User: A tyrosine on a helix, beside an exposed strand, marks the site on this target, the cell wall elongation regulator TseB-like domain-containing protein from Dellaglioa.

Target: MVTAEKEAVTIAKKYANLDKESEFYRYNRDATYFTVAGTTKANKKIYVIVAQKGGKVKVLTQANGKSKNDILTYIWDKKSPSKILNIGLGIYNDVPAWEVSYLNKKKELSYETIQFSDGKVLKSVENI

Starting 64-residue minibinder: MRILDMYVDLYENGIVKFIVEMEDDDGNIITEISEADEYKDPEEFEKALKIYNEYLDEFLDQNQ

Predicted starting complex, target first:
Amino acid sequence: MVTAEKEAVTIAKKYANLDKESEFYRYNRDATYFTVAGTTKANKKIYVIVAQKGGKVKVLTQANGKSKNDILTYIWDKKSPSKILNIGLGIYNDVPAWEVSYLNKKKELSYETIQFSDGKVLKSVENI
Amino acid sequence: MRILDMYVDLYENGIVKFIVEMEDDDGNIITEISEADEYKDPEEFEKALKIYNEYLDEFLDQNQ
């Protein structure tokens, strides 16, 4: 049996020059993506986004966009969540995007979709 | 020549498409697409993958 994480790492090593994986993210909105964070042999820091269906494998240089910490800082500052449930990296309307799911101050399930490249909010939903 | 974007499409039937989008010195957009079946044509697949990986090394090294 092969987990989604192990499969995504295998794909990333084969198609995206991943050498050492360090983090794994799950993005689940209209489509599901698995993202492996890691480094190449040349020590380039990358994200490898792997579609669960439709098979797209896309490589991003981590320095070319907002980090996980940048996104979490934004959410804590602007949304004042009671709890962060998940952060993932995927594709939203053909662009790489972070998704944060969280409980707002009223403990309502909420999410925010934020463009990887510049931190622009692409979609914001509260009280799912 | 500058690489603008690249990705791989993995299909359920076992076909893989390697996509590289580039801009030449004149500003023209050139898209190279290579397609191979890893199991039916493994030698052609490895050739396409090797070429794609060479583009990927260049892409990751670009000053962008």
């Amino acid at each position: 049996m092969v987990t989604a994480e192990k499969e995504a790492v295998t794909i990333a090593k084969k198609y995206a020059n991943l050498d050492k994986e360090s983090e794994f993210y799950r993005y689940n909105r209209d489509a599901t993506y698995f993202t492996v964070a890691g480094t190449t042999k040349a020590n380039k820091k990358i994200y490898v986004i792997v579609a669960q269906k439709g098979g797209k494998v896309k490589v991003l240089t981590q320095a070319n966009g907002k980090s996980k910490n940048d996104i979490l800082t934004y959410i804590w500052d602007k949304k004042s969540p009671s709890k962060i449930l998940n952060i993932g990296l995927g594709i939203y309307n053909d662009v790489p995007a972070w998704e944060v799911s969280y409980l707002n101050k009223k403990k309502e399930l909420s999410y925010e979709t934020i463009q990887f490249s510049d931190g622009k909010v692409l979609k914001s939903v509260e009280n799912i | 020549m500058r690489i603008l974007d690249m990705y791989v499409d993995l299909y359920e039937n076992g076909i893989v498409k390697f996509i590289v989008e580039m801009e030449d010195d004149d500003g023209n957009i050139i898209t190279e697409i290579s397609e191979a079946d890893e199991y039916k044509d493994p030698e052609e697949f490895e050739k396409a993958l090797k070429i794609y990986n060479e583009y990927l090394d260049e892409f990751l090294d670009q000053n962008q």

How do they meet?

Advisor: Every structure and outcome here is computed, not measured. The binder's first strand pairs with the backbone of target Gly55 and Val57, while binder Val8, Leu10, Val16, Phe18, Phe45 and Leu49 surround that tyrosine, Tyr15. Each round modifies the parent sequence, meaning the best design so far.

User: On the binder's helix, Leu49 touches target Tyr15, Leu56 meets Ala16, Asn17 and Val59, and Leu60 grazes the area around Ile46. Is Leu49Val/Leu56Pro/Leu60Lys an upgrade?

Advisor: No, a large predicted downgrade, with no reliable binding arrangement to inspect. Proline may disrupt the helix, though the replacements cannot be judged separately.

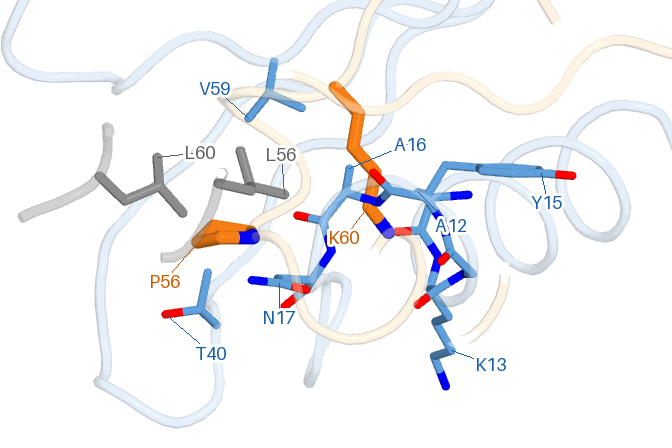
Leu56Pro/Leu60Lys is overlaid on the parent's pose near target Ala16, Asn17 and Val59, with old side chains gray, new ones orange and target residues blue. Each close-up shows one of several predicted models, with close polar atoms joined by dashes; the description keeps to bonds found in a majority of the models.

User: Binder Met6, on the first strand, brushes target Lys58, and Phe18, on the second, rests against Tyr15. Does changing both along with Leu56, as Met6Tyr/Phe18Met/Leu56Phe, weaken or strengthen binding?

Advisor: It weakens predicted binding greatly. The binder again cannot be placed with confidence, so there are no contacts to explain why.

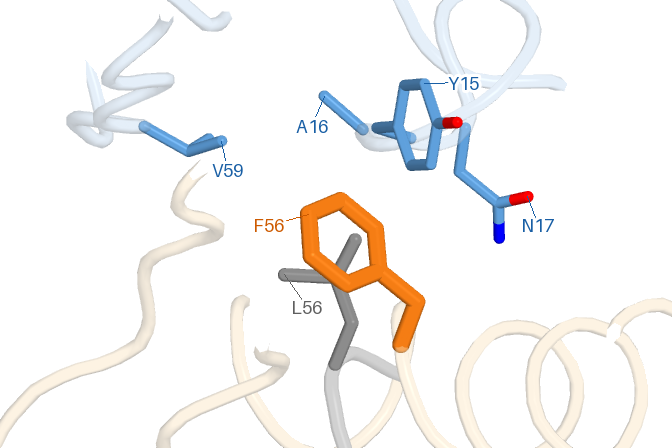
Leu56Phe is shown with target Tyr15, Ala16, Asn17 and Val59.

User: Asp9, on the binder's first strand, only skims target Gly54, Gly55 and Lys56. How's binding affected by Asp9Tyr?

Advisor: Positively, in the prediction, and Tyr9 joins the parent sequence. It lies against target Lys56, probably because a ring suits lysine's long hydrocarbon stem. Elsewhere, binder Val8 gains packing with target Val57, and binder Phe59 with target Val59.

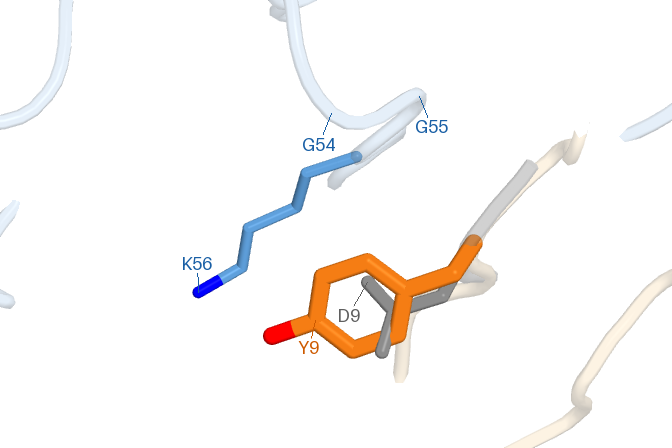
Asp9Tyr appears beside target Gly54, Gly55 and Lys56.

User: Binder Arg2, early in that strand, has no lasting target contact. Tell me whether Arg2Lys gains or loses affinity.

Advisor: Neither; predicted affinity is about unchanged, and Arg2 stays. Lysine keeps the charge and is equally uninvolved with the target.

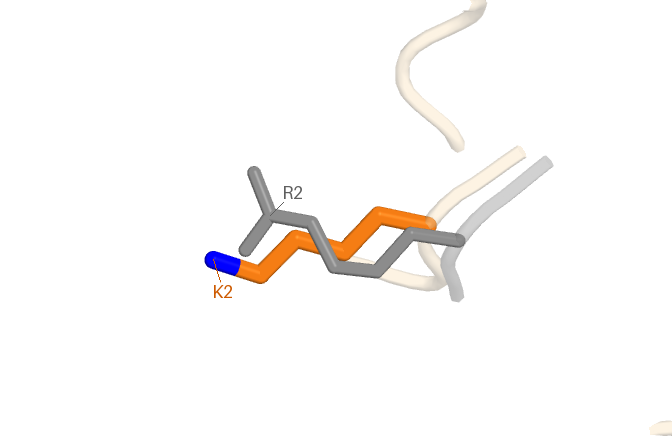
Arg2Lys is shown with no target residue close enough to draw.

User: Phe59, on the binder's helix, leans on target Val59. Where does Phe59Tyr land relative to the parent sequence?

Advisor: On par, as modelled, so it is not adopted. Tyrosine keeps that contact, suggesting the hydroxyl adds little.

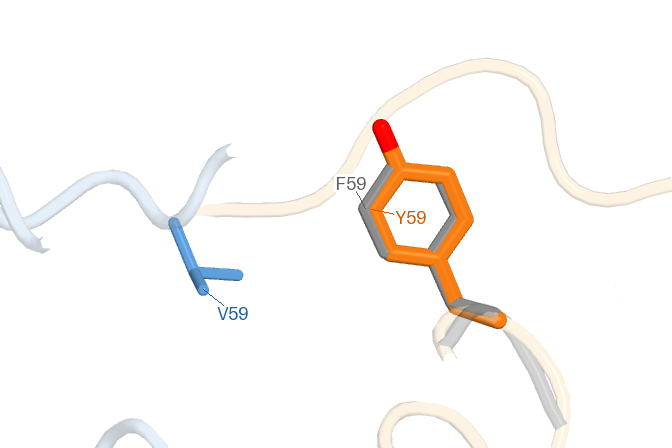
Binder Phe59Tyr is drawn with target Val59.

User: Phe45, on the same helix, sits against target Lys14 and Tyr15. Is Phe45Tyr an upgrade?

Advisor: No, more of a predicted sidegrade, and Phe45 remains. Tyrosine preserves the packing and hydrogen-bonds to both residues, but those bonds may only repay the cost of taking its hydroxyl out of water.

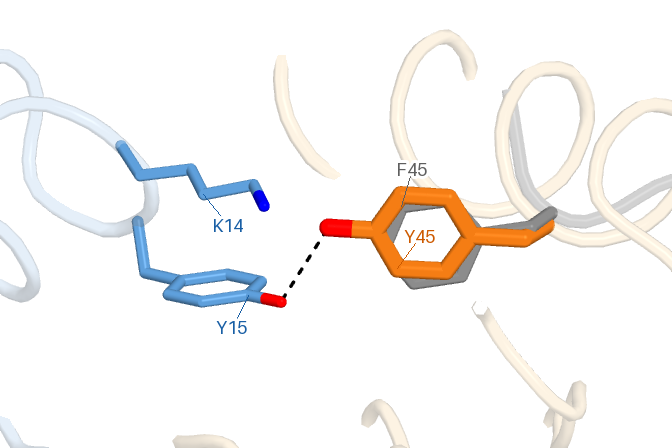
Phe45Tyr is shown beside target Lys14 and Tyr15.

User: Binder Leu10 nestles among target Ile11, Tyr15, Gly55 and Val57. Leu60 has only glancing contacts, and loop residue Asn63 touches target Thr61 and hydrogen-bonds to Asn64. Does Leu10Lys/Leu60Met/Asn63Trp weaken or strengthen binding?

Advisor: It sharply weakens computed binding. Lys10 keeps the backbone bond to target Gly55 but loses Ile11 and Val57, and Trp63 touches Asn64 without hydrogen bonding. Met60 does reach target Lys44, Ile46 and Val59. A charge in Leu10's greasy niche is a plausible cause, though not an isolated one.

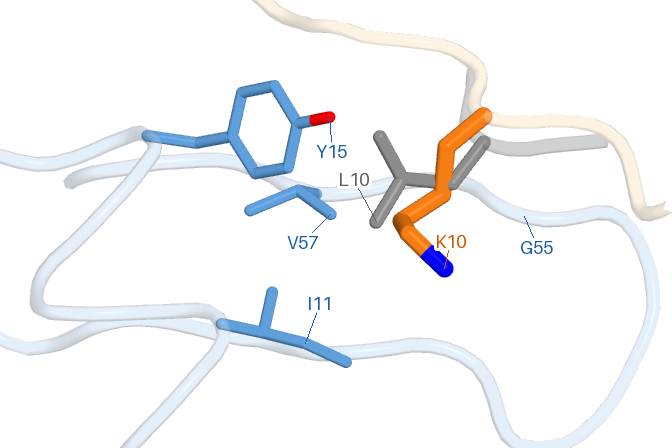
Leu10Lys appears among target Ile11, Tyr15, Gly55 and Val57.

User: Tyr7, on the binder's first strand, lies across target Lys56 and Lys58. On its helix, Asn53 grazes target Lys14 and Phe59 meets Val59. How's binding affected by Tyr7Glu/Asn53Leu/Phe59Tyr?

Advisor: Positively, by prediction, and all three enter the parent sequence. Glu7 forms salt bridges with target Lys56 and Lys58, Leu53 reaches Tyr15, and Tyr59 hardly meets Val59. Since Phe59Tyr alone was neutral, the gain probably comes from charge pairing, added cover for Tyr15, or both.

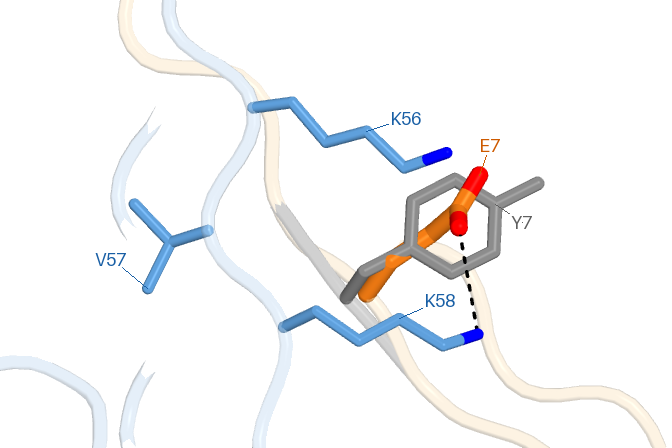
Tyr7Glu is drawn with target Lys56, Val57 and Lys58.

User: Binder Phe45 still touches target Lys14 and Tyr15. Tell me whether Phe45Tyr gains or loses affinity in this new background.

Advisor: Neither; expected affinity holds, so Phe45 stays. The same hydrogen bonds appear, perhaps offset by binder Leu49 losing contact with target Lys14.

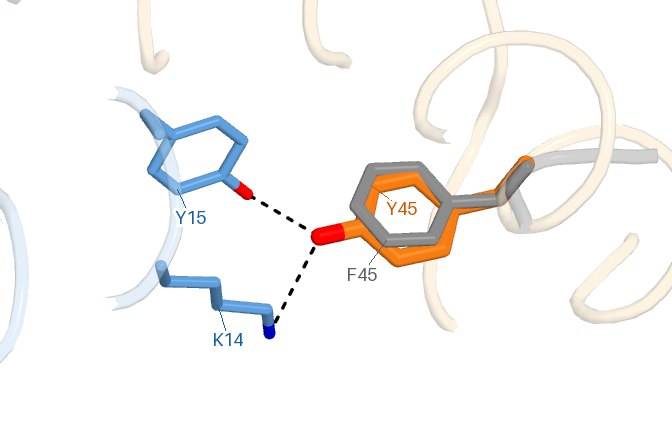
Phe45Tyr appears next to target Lys14 and Tyr15.

User: Glu54, on the binder's helix, makes no consistent target contact. Where does Glu54Lys land relative to the parent sequence?

Advisor: On par in the predictions, and it is not kept. Lysine finds no partner either, which likely explains why reversing the charge matters so little.

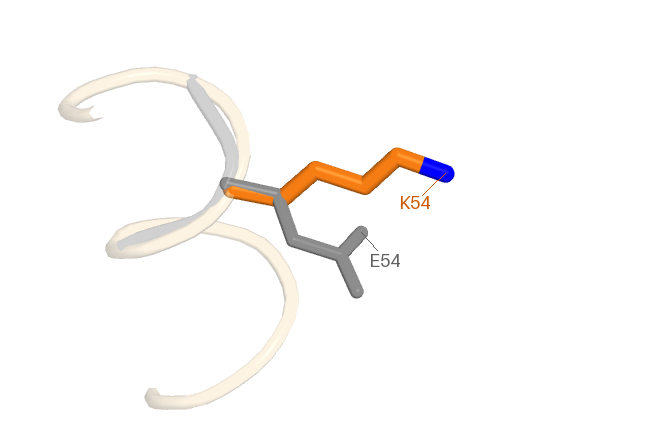
Glu54Lys is shown without any nearby target residue.

User: Binder Tyr11, on the first strand, brushes target Gly54, Phe18 contacts Tyr15, and Leu49 contacts Lys14 and Tyr15. Is Tyr11Gln/Phe18Tyr/Leu49Tyr an upgrade?

Advisor: No, a steep computed downgrade. Gln11 has no stable contact, Tyr18 hydrogen-bonds to target Tyr15's backbone, and Tyr49 keeps only Tyr15. Binder Glu38 now engages Tyr15 too, but Val8 and Leu53 lose it. The larger, more polar rings may disturb the hydrophobic cluster.

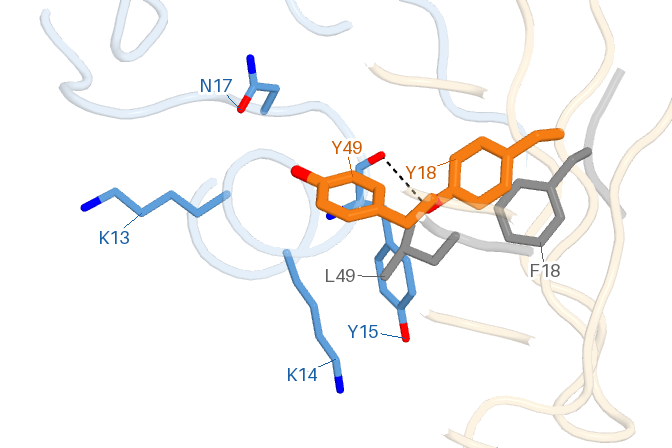
Phe18Tyr/Leu49Tyr is drawn with target Lys13, Lys14, Tyr15 and Asn17.

User: Binder Leu10, Leu49 and Leu53 all touch target Tyr15, with Leu10 also reaching Ile11 and Val57, and Leu49 reaching Lys14. Does Leu10Val/Leu49Gln/Leu53Trp weaken or strengthen binding?

Advisor: It weakens modelled binding substantially. The shorter Val10 loses Ile11 and Val57. Gln49 and Trp53 hydrogen-bond to the target backbone at Lys14 and Tyr15 respectively, and Trp53 rests on Asn17. Binder Val8 and Phe18 also leave Tyr15, suggesting that the polar bonds cannot make up for lost packing.

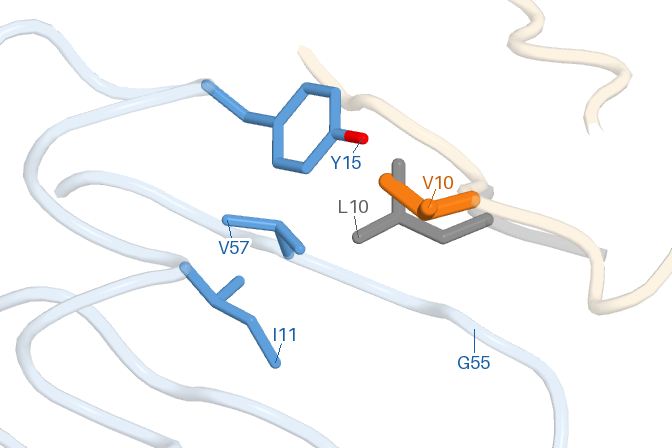
Leu10Val is shown among target Ile11, Tyr15, Gly55 and Val57.

User: Take binder Leu53 alone, with its contact to target Tyr15. How's binding affected by Leu53Gln?

Advisor: Negatively, as predicted, so Leu53 stays. Glutamine trades that contact for a hydrogen bond to target Lys14's backbone, and binder Val8 loses its packing with target Val57. This single replacement suggests that nonpolar contact with Tyr15 is worth more here than the polar bond.

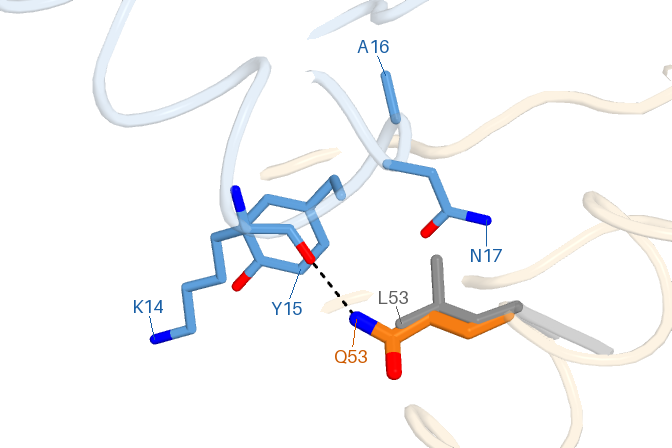
Leu53Gln appears beside target Lys14, Tyr15, Ala16 and Asn17.

User: Binder Val8 fits against target Tyr15 and Val57, and pairs with Val57's backbone. Tell me whether Val8Phe gains or loses affinity.

Advisor: It loses a great deal of predicted affinity. Yet Phe8 retains those interactions and adds target Ile11, so the contacts don't explain the drop. The ring may be too bulky to fit without strain.

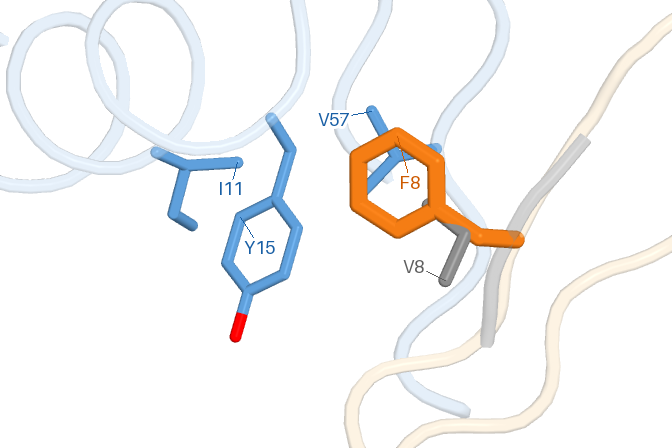
Val8Phe is drawn with target Ile11, Tyr15 and Val57.

User: Asp57, on the binder's helix, hydrogen-bonds to target Asn17. Where does Asp57Glu land relative to the parent sequence?

Advisor: On par, by computation, and Asp57 is retained. Glutamate makes no persistent contact, which implies that the original bond contributes little.

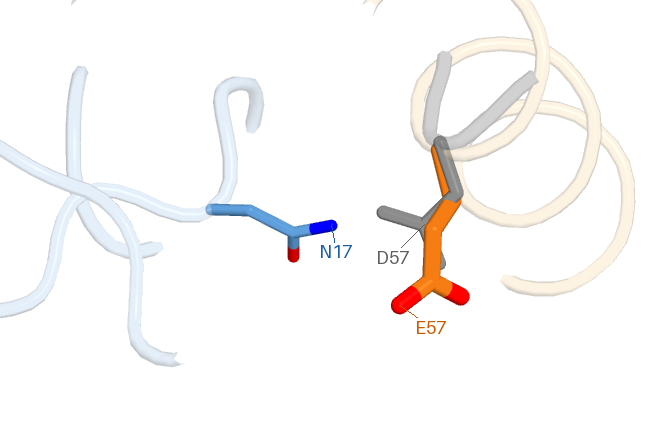
Asp57Glu is shown near target Asn17.

User: Binder Phe45 meets target Lys14 and Tyr15, Leu60 now rests on Ile46, and terminal Gln64 skims Lys44. Is Phe45Tyr/Leu60Phe/Gln64Arg an upgrade?

Advisor: No, a predicted downgrade. Phe60 spreads over target Thr40, Lys44, Ile46, Val59 and Thr61, and both it and Arg64 make backbone hydrogen bonds with Lys44. However, binder Asp61 loses its salt bridge to that lysine, and Tyr45 hydrogen-bonds to target Tyr15 without packing against it. Phe45Tyr alone was neutral, so the rearrangement around Lys44 is the likelier cause.

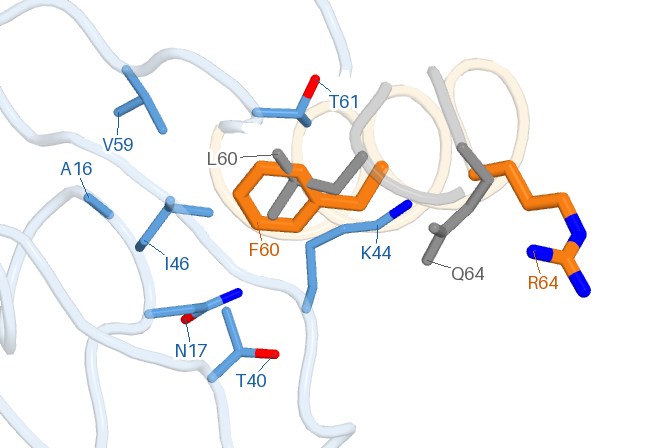
Leu60Phe/Gln64Arg appears with target Thr40, Lys44, Ile46, Val59 and Thr61.

User: Ala48, on the binder's helix, has no regular partner on the target. Does Ala48Asn weaken or strengthen binding?

Advisor: Neither; predicted binding is steady, and Ala48 stays. Asparagine has no partner either. Binder Val8 and Leu49 lose packing with target Val57 and Lys14 respectively, apparently at little cost.

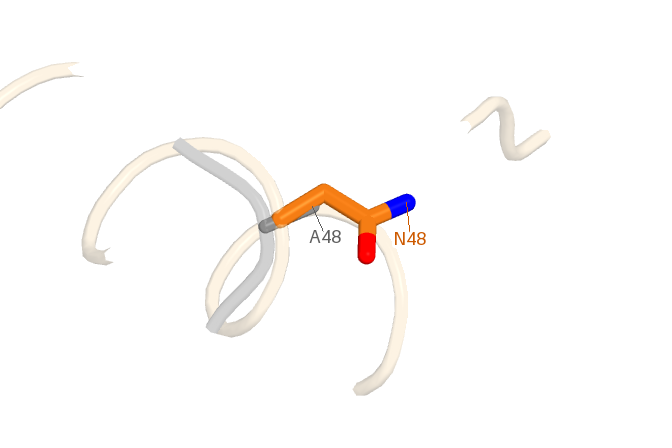
Ala48Asn is drawn with no target residue in range.

User: Binder Phe18 and Leu53 press against target Tyr15, which helix residue Tyr52 just brushes. How's binding affected by Phe18Ala/Tyr52Ile/Leu53Ile?

Advisor: Very negatively, in the prediction. Ala18 and Ile52 make no lasting contact, and Ile53 only grazes the target. Binder Val8 loses its packing, and Glu7 its salt bridge to target Lys58. Together the replacements probably hollow out the pocket around Tyr15.

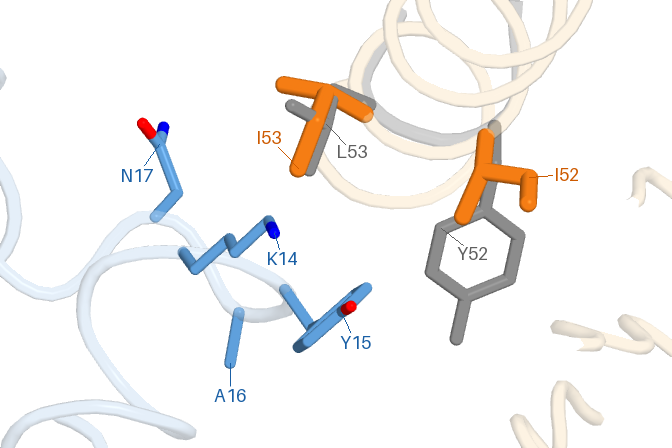
Tyr52Ile/Leu53Ile is shown beside target Lys14, Tyr15, Ala16 and Asn17.

User: Which design comes out best overall?

Advisor: The one carrying Tyr7Glu/Asp9Tyr/Asn53Leu/Phe59Tyr, which is predicted to bind better than the start and has a confidently modelled interface.

Its sequence: MRILDMEVYLYENGIVKFIVEMEDDDGNIITEISEADEYKDPEEFEKALKIYLEYLDEYLDQNQ

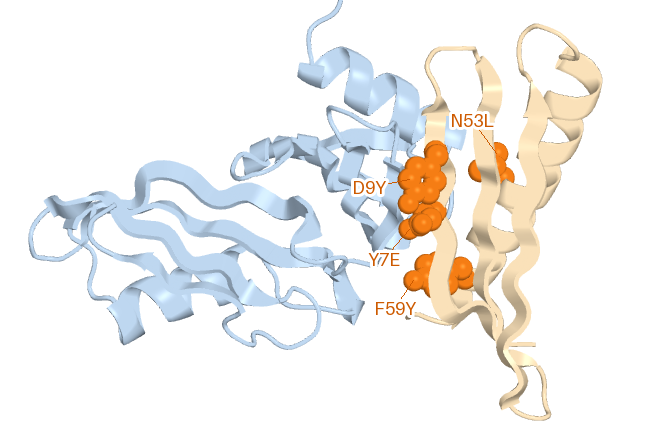
The whole final complex shows the target in pale blue and the binder in pale orange, with side chains that differ from the start as orange spheres.

User: What does this target want from a binder?

Advisor: The predictions favor a fitted hydrophobic pocket for target Tyr15, built from binder Val8, Leu10, Phe18, Phe45, Leu49 and Leu53. Single replacements support a small side chain at 8, leucine over glutamine at 53, and either phenylalanine or tyrosine at 45. The case for keeping Leu10, Phe18, Leu49 and nearby Leu56 rests on combined replacements.

They also favor backbone pairing from binder positions 8 and 10 to target Val57 and Gly55, with an aromatic ring at 9 against Lys56. Acidic side chains face the target's lysines in the best design: Asp5 at Lys58, Glu7 at Lys56 and Lys58, Glu38 at Lys14 and Asp61 at Lys44. The replacements tried alone at binder positions 2, 48, 54, 57 and 59 make little predicted difference.

The predictions argue against bulk at 8 and, less directly, against charge at 10 or proline in the helix. Above all, they disfavor trading nonpolar packing around target Tyr15 for hydrogen bonds.